The target is an ATPase-containing protein from Cellulophaga phage phiST, or possibly one domain of it. Its site consists of an exposed strand and the helices beside it.

Target sequence: MKMERIMQKSQNNNKVIFLLGEICSGKDTYANNNFTNGEIVVSIGDIVRKISNKKQRISNKDLDQTIIKECKKIYESLQNKTIVFVGIRQEIVYLELAKDFEDKQSIILTASSKVLKDRYESRGDEKDKNLTYEQAHNIDLQLGLFNLIHLVLREERLLTVIKTD

The binder is an 87-residue minibinder that pairs its first strand with that target strand and rests its first and third helices alongside.

Starting design: GETTVIIDKDKPSAKSLGEALETLAQILGNMLSEDFKYLVNSASSETRKELDKLYKQLIDYANSGNIKEAFKALKKLLELIDKLLKS

Folding the sequences together gives this model.
């Protein structure tokens, strides 16, 4: 009795979907088209921009922890929901969120670097005005996006890859 | 023009292994920009030899139809690539 009740209380009954991919891989378009049935869609980029507008002197470690805290607030009081985190780039953020969910799925969006570069150069995003594709790509590398995608490919039993090119 | 690939490691098959390898090749190809190529080329000869060894094990298992063992070799290969990226 006591042991069974404790095990039942420790479970997070929400499902998590991690939507991962390089810049211009199509994450936002995919999310807008596919998560229209009551899923809670959380843009990591929006969280980062909100944090950066409020704090001028945040370390990368403190930024990661703030992202994790904000994400956990979203689901801490929810039950029987699907939470979609769009655009995690850091391994530590993924790991800290993933351990709260028994039911988890990862979706990796990918395209050739030529296609990603062509999309980047043609989209004209204001936040990209002073960066080449190569510089933006290197930011993804420095944040650990490729380490994260390798971790997911290596460790997850079930994953979905969407080739958008 | 989207193509969906589902990789279920509890149901390994030659097709799902091929799709996992194609996915890895795409991601590694994207990582092999000029900056990443410099990092990989700076790896020790010992590290490059270990990468070759794991790749050959993967191919040998795949060619012999030992698909579950091929997936285990792929995991080891990814672990070594992750260590290289973190060095």
């Amino acid at each position: 009795m006591k042991m069974e009740r404790i095990m039942q209380k420790s479970q997070n009954n929400n499902k998590v979907i991690f939507l991962l991919g390089e810049i211009c891989s199509g994450k936002d378009t995919y999310a807008n088209n596919n998560f229209t049935n009551g899923e809670i869609v959380v843009s990591i980029g929006d969280i980062v921009r909100k944090i950066s507008n409020k704090k001028q002197r945040i370390s990368n470690k403190d930024l990661d922890q703030t992202i994790i805290k904000e994400c956990k607030k979203i689901y801490e009081s929810l039950q029987n929901k699907t939470i979609v985190f769009v655009g995690i780039r850091q391994e530590i953020v993924y790991l800290e969120l993933a351990k709260d969910f028994e039911d988890k799925q990862s979706i990796i969006l990918t395209a050739s670097s030529k296609v990603l570069k062509d999309r980047y150069e043609s989209r004209g995003d204001e936040k990209d005005k002073n960066l080449t594709y190569e510089q933006a790509h290197n930011i993804d590398l420095q944040l650990g996006l490729f380490n994260l995608i390798h971790l997911v490919l290596r460790e997850e039993r079930l994953l979905t890859v969407i080739k958008t090119d | 023009g989207e193509t969906t690939v589902i990789i279920d490691k509890d149901k390994p098959s030659a097709k799902s292994l091929g799709e996992a390898l194609e996915t890895l090749a795409q991601i590694l190809g994207n990582m092999l920009s000029e900056d990443f190529k410099y990092l990989v080329n700076s790896a020790s000869s010992e590290t490059r030899k270990e990468l070759d060894k794991l790749y050959k094990q993967l191919i040998d298992y795949a060619n012999s139809g030992n698909i579950k063992e091929a997936f285990k070799a792929l995991k080891k290969l990814l672990e070594l690539i992750d260590k290289l990226l973190k060095s």

All structures and outcomes here are computed predictions, and none has been confirmed by experiment. Each variant is made from, and compared with, the best design so far, called the incumbent.

Q: Is the target predicted to be bound less tightly after the binder mutation Glu22→Asp?

A: No, about equally tightly, so the incumbent stays. The binder's Glu22, in its first helix, forms a salt bridge with target Lys163, which the shorter aspartate hardly reaches. That bridge appears to contribute little.

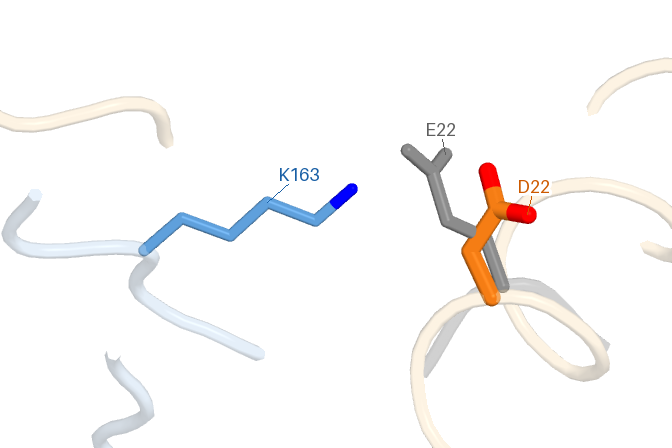
Binder Glu22→Asp beside target Lys163, with the old side chain gray, the new one orange and the target blue. In every panel, a dashed line is a polar contact in that particular model; the text goes by what most predictions agree on, which may be fewer bonds.

Q: Is predicted binding preserved, improved or reduced following Asn30→Lys?

A: Improved, and this variant becomes the incumbent. In the first helix, asparagine hydrogen-bonds to target Glu22 and the backbone of Ala111 and Ser113. Lysine trades these bonds for a salt bridge with that glutamate while still lying against Ser113. Charge pairing probably explains the gain, though contacts also shift elsewhere.

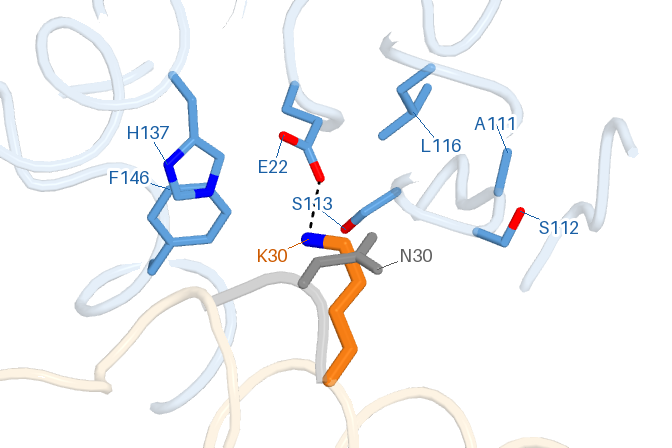
Asn30→Lys near target Glu22, Ala111 and Ser113.

Q: Should the Leu78→Ala variant be expected to bind worse than the incumbent?

A: Yes, far worse. Leu78, in the third helix, nestles against target Leu153 and Arg154. Alanine removes most of that nonpolar surface, and the binder can no longer be placed reliably.

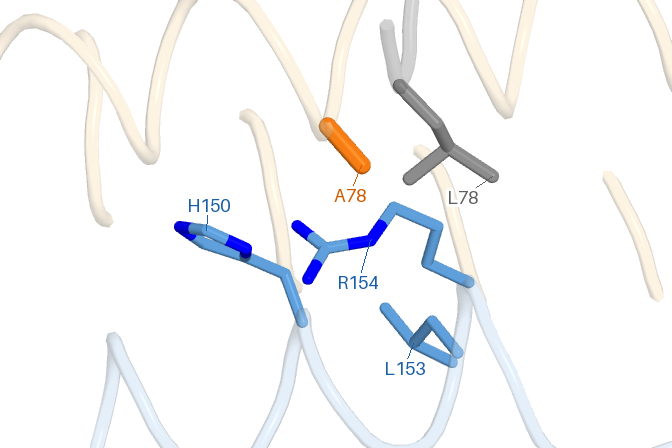
Leu78→Ala with target His150, Leu153 and Arg154.

Q: Is the target predicted to be held less tightly after Gln26→Ser, Asp35→Asn and Leu78→Lys?

A: Yes, much less tightly, with no dependable arrangement for the complex. Previously, Gln26 grazes target Lys163 and Asp35 hydrogen-bonds to target His137. Putting lysine's charge against target Leu153 is a plausible cause, but the three effects cannot be separated.

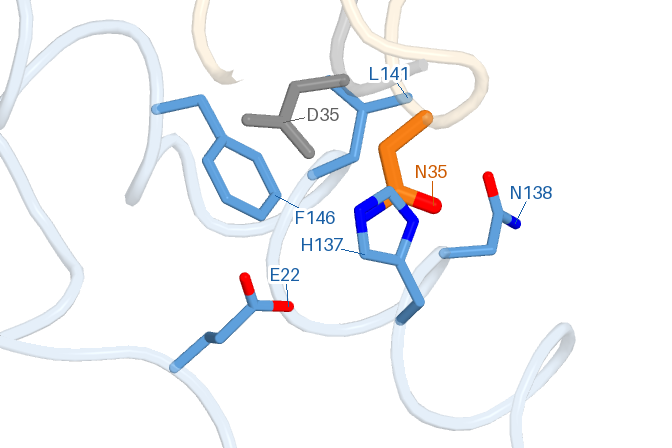
Asp35→Asn, overlaid on the earlier pose, near target Glu22, His137 and Phe146.

Q: Does Leu78→Val preserve, improve or reduce modelled binding?

A: It reduces it greatly, leaving the binder's position uncertain. Valine is nonpolar but shorter, branched nearer the backbone and less suited to helices. Fitting against target Leu153 and Arg154 seems to require leucine's reach or shape.

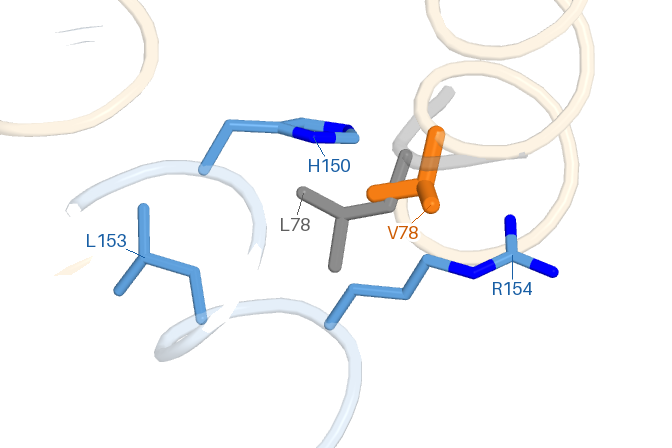
Leu78→Val, overlaid on the earlier pose, beside target Leu153 and Arg154.

Q: Should a variant with Ile6→Ser, Lys9→Arg and Leu28→Ile be expected to bind worse?

A: Yes, far worse. Ser6 exchanges packing against target Leu158 for a hydrogen bond to Thr160. Arg9 keeps lysine's bonds to the target backbone, while Ile28 loses a faint contact with target Leu153. Lost nonpolar contact may matter, but no single mutation can be blamed.

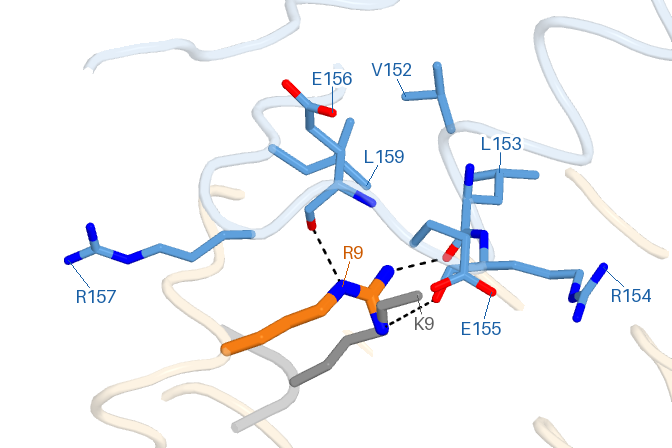
Lys9→Arg near target Leu153 through Arg157, with the old binder overlaid on the new pose.

Q: Is binding predicted to loosen after Asp8→Phe and Lys30→Ser?

A: Yes, greatly, and no trustworthy complex emerges. Serine cannot form the salt bridge with target Glu22, and phenylalanine adds bulk where Asp8 meets target Leu158. Either could be responsible.

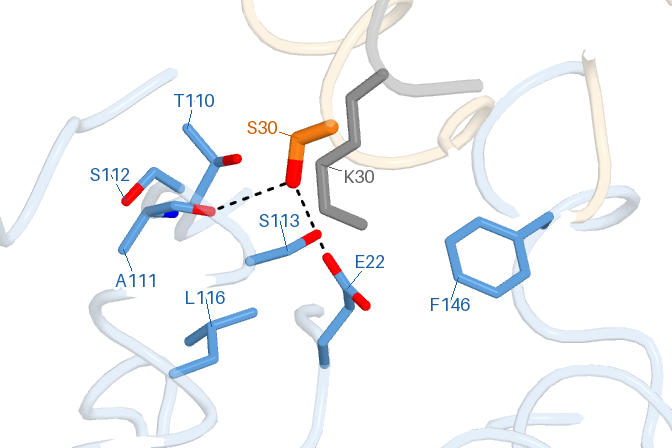
Lys30→Ser with target Glu22 and Ser113.

Q: Is computed binding preserved, improved or reduced following Asp10→Gln?

A: Improved, giving a new incumbent. This loop residue loses its salt bridge with target Arg157 but still rests against it. The longer, neutral side chain may sit more comfortably there, although the contacts do not explain the gain.

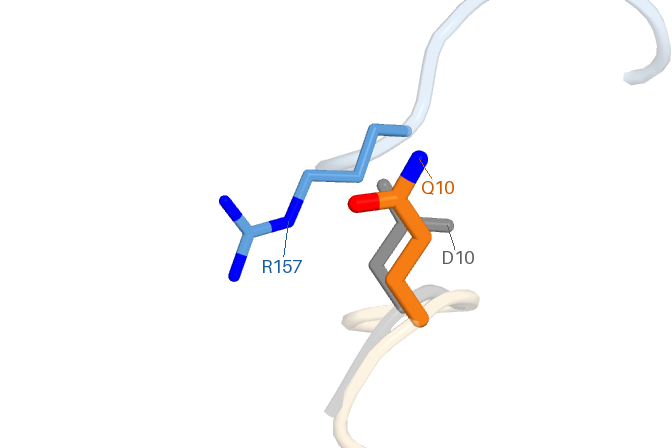
Asp10→Gln beside target Arg157.

Q: Should Asp35→Asn alone be expected to bind worse than the incumbent?

A: Yes, worse. This first-helix position keeps its hydrogen bond to target His137 and its contact with Phe146, and sheds a negative charge near target Glu22, which might have seemed helpful. Neighbouring binder Phe36 loses contact with target Leu141, a possible source of the cost.

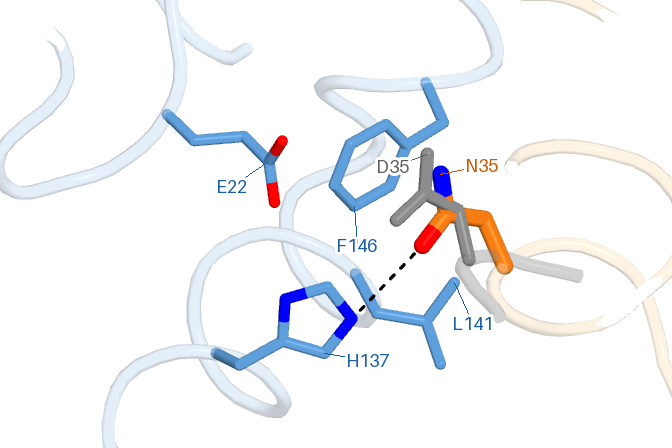
Asp35→Asn among target Glu22, His137, Leu141 and Phe146.

Q: Is the target predicted to be bound less tightly after Glu2→Lys?

A: Yes, less tightly. Glu2, just ahead of the binder's strand, lies against target Ile162, whereas lysine only brushes target Lys163 and Thr164. Other contacts are gained, so the cause is unclear.

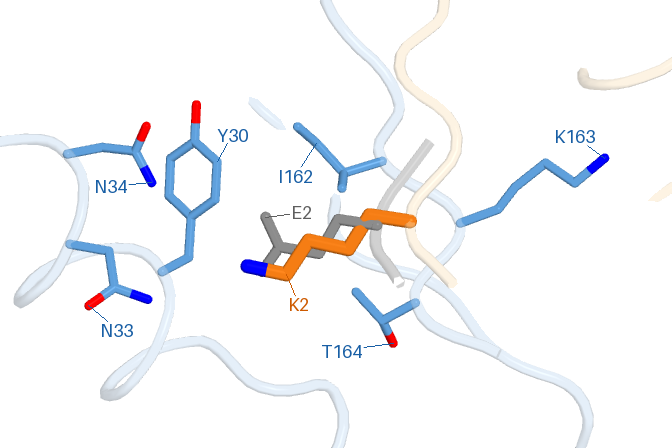
Glu2→Lys near target Ile162, Lys163 and Thr164.

Q: Do Phe36→Tyr and Leu78→Glu together preserve, improve or reduce predicted binding?

A: They reduce it sharply, and the binder finds no convincing placement. Phe36 sits against target Leu141, Phe146 and Asn147, and Leu78 against target Leu153. Both mutations bring polar groups to largely nonpolar contacts, so either may be unwelcome.

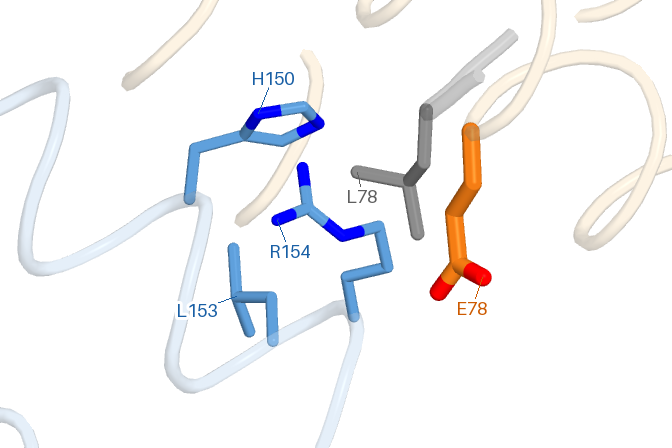
Leu78→Glu with target His150, Leu153 and Arg154.

Q: Is the Glu34→Lys variant expected to bind worse than the incumbent?

A: Yes, far worse, with the docking left unresolved. Glu34, in the first helix, hydrogen-bonds to target Ser113. Lysine reverses the charge and its side chain cannot accept a hydrogen bond, which may explain the loss.

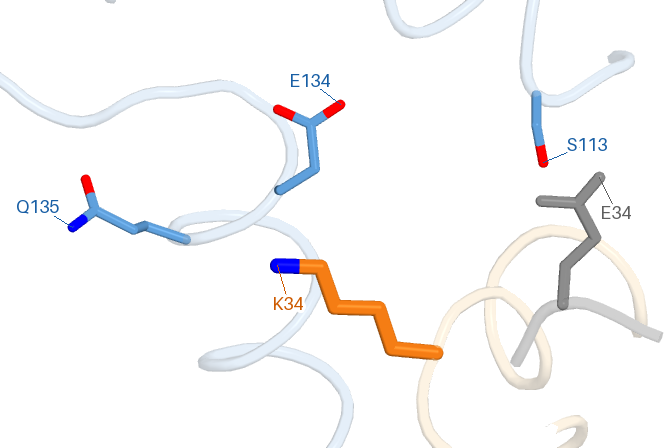
Glu34→Lys, overlaid on the earlier pose, near target Ser113, Glu134 and Gln135.

Q: Is modelled binding weaker after Met31→Leu and Asp82→Ala?

A: Yes, much weaker. Met31 reaches target Ile149 and His150, while leucine merely skims target Phe146. In the third helix, Ala82 gives up a salt bridge with target Arg154 and most contact with His150. Binder Phe36 also loses packing, so the damage may have several sources.

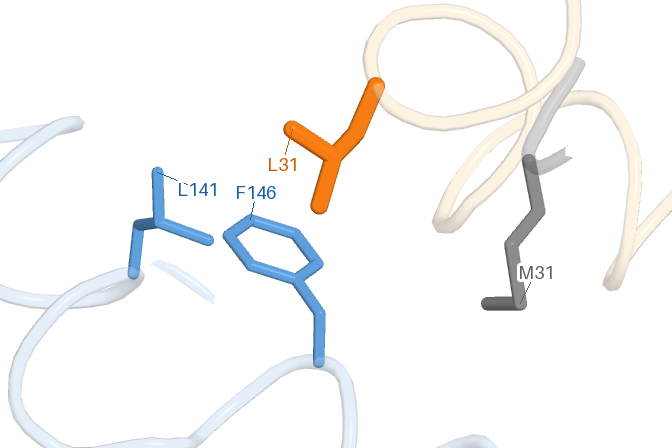
Met31→Leu near target Leu141 and Phe146, with the old binder overlaid on the new pose.

Q: Is predicted binding preserved, improved or reduced following Glu2→Pro and Ile7→Leu?

A: Improved, and both mutations enter the incumbent. Leu7 keeps the backbone pairing with target Leu159 and adds packing against it, while Pro2 only lightly touches target Ile162 and Lys163. A snugger nonpolar fit along the strand is plausible, but neither mutation is tested alone.

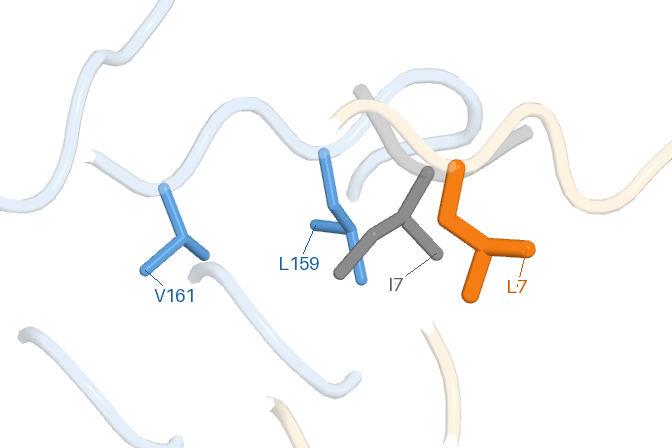
Ile7→Leu beside target Leu159 and Val161.

Q: Should a variant with Thr4→Ile, Asp35→Glu and Asp82→Ile be expected to bind worse?

A: Yes, far worse, and its orientation on the target is uncertain. Thr4 normally meets target Ile162. Glu35 lengthens a side chain that bonds to target His137, and Ile82 cannot form the salt bridge with target Arg154. Their shares of the loss are unknown.

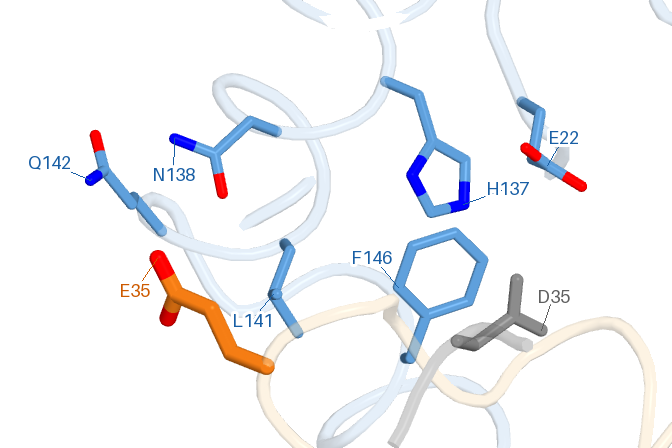
Asp35→Glu, overlaid on the earlier pose, near target Glu22, His137 and Phe146.

Q: Is the target predicted to be bound less tightly after Leu28→Ile, Glu79→Asp and Asp82→His?

A: No, more tightly, and all three are carried forward. The salt bridge with target Arg154 moves from binder position 82 to Asp79. His82 still lies against target His150 and Arg154 and adds a backbone hydrogen bond to His150, while position 28 stays marginal. The third-helix rearrangement may be what helps, though no mutation is isolated.

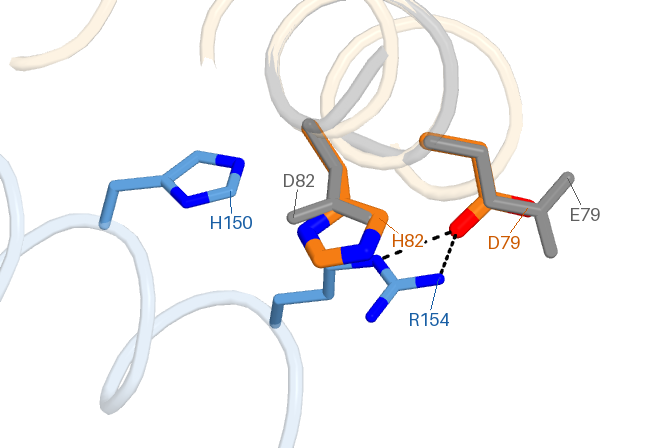
Asp82→His and Glu79→Asp with target His150 and Arg154.

Q: Do Pro2→Phe and Ile81→Asn preserve, improve or reduce computed binding?

A: They reduce it greatly, even though Phe2 gains packing against target Tyr30, Ile162 and Thr164. Asn81 still touches target His150, but binder His82 loses its hydrogen bond and packing there. A polar replacement for isoleucine may unsettle this patch, though Phe2 could also contribute.

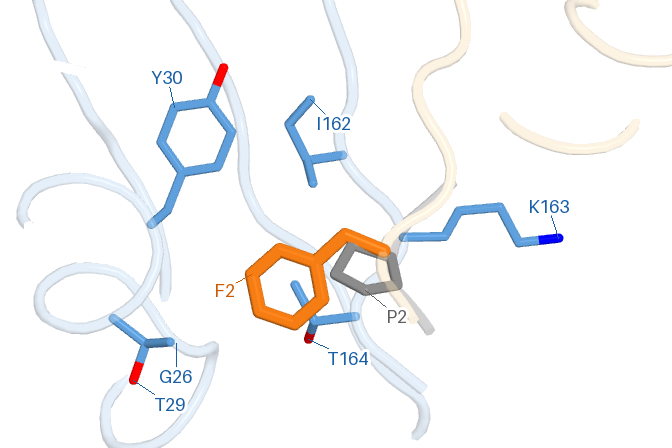
Pro2→Phe near target Tyr30, Ile162 and Thr164.

Q: Is the Asp35→Met variant expected to bind worse than the incumbent?

A: Yes, far worse, with no reliable bound structure. Methionine is a poor substitute in aspartate's hydrogen bond to target His137. Since asparagine keeps that bond yet also falls short, both aspartate's size and its charge may matter.

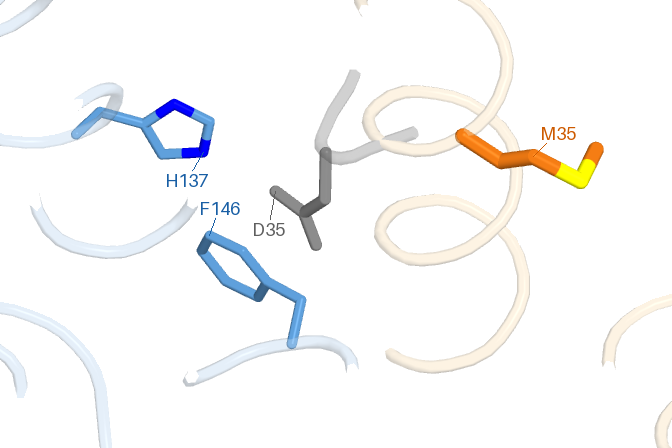
Asp35→Met, overlaid on the earlier pose, beside target His137 and Phe146.

The best design overall carries Glu2→Pro, Ile7→Leu, Asp10→Gln, Leu28→Ile, Asn30→Lys, Glu79→Asp and Asp82→His. Its interface is confidently modelled, and it is predicted to bind far better than the starting design.

Final design: GPTTVILDKQKPSAKSLGEALETLAQIIGKMLSEDFKYLVNSASSETRKELDKLYKQLIDYANSGNIKEAFKALKKLLDLIHKLLKS

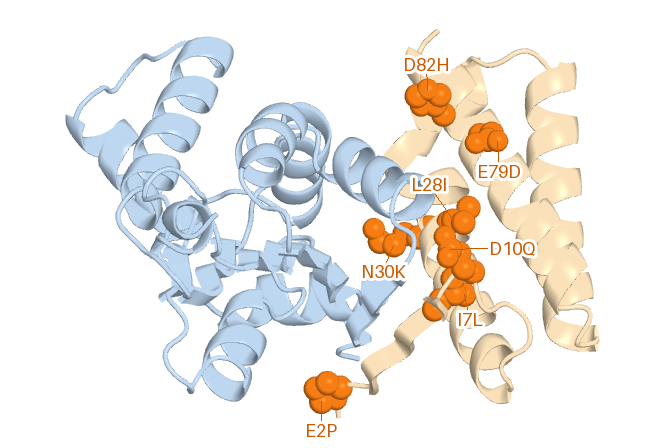
The final complex, with the target pale blue, the binder pale orange and the mutated side chains as orange spheres.

Q: What does this target want from a binder?

A: The predictions favor a binder strand whose positions 3, 5 and 7 pair with the backbone of target Lys163, Val161 and Leu159, with nonpolar side chains at 6 and 7 and glutamine following at 10. In the first helix, they favor Lys30 facing target Glu22, Glu34 bonding to target Ser113 and Asp35 bonding to target His137. Binder Met31 and Phe36 cover nonpolar surface nearby, though they are tested only alongside other mutations.

In the third helix, they favor Leu78 against target Leu153 and, on evidence from combined mutations, Asp79, Ile81 and His82 around target His150 and Arg154. They argue against smaller or charged residues at binder position 78, lysine at 2 or 34, and replacing Asp35, despite the like charge beside it.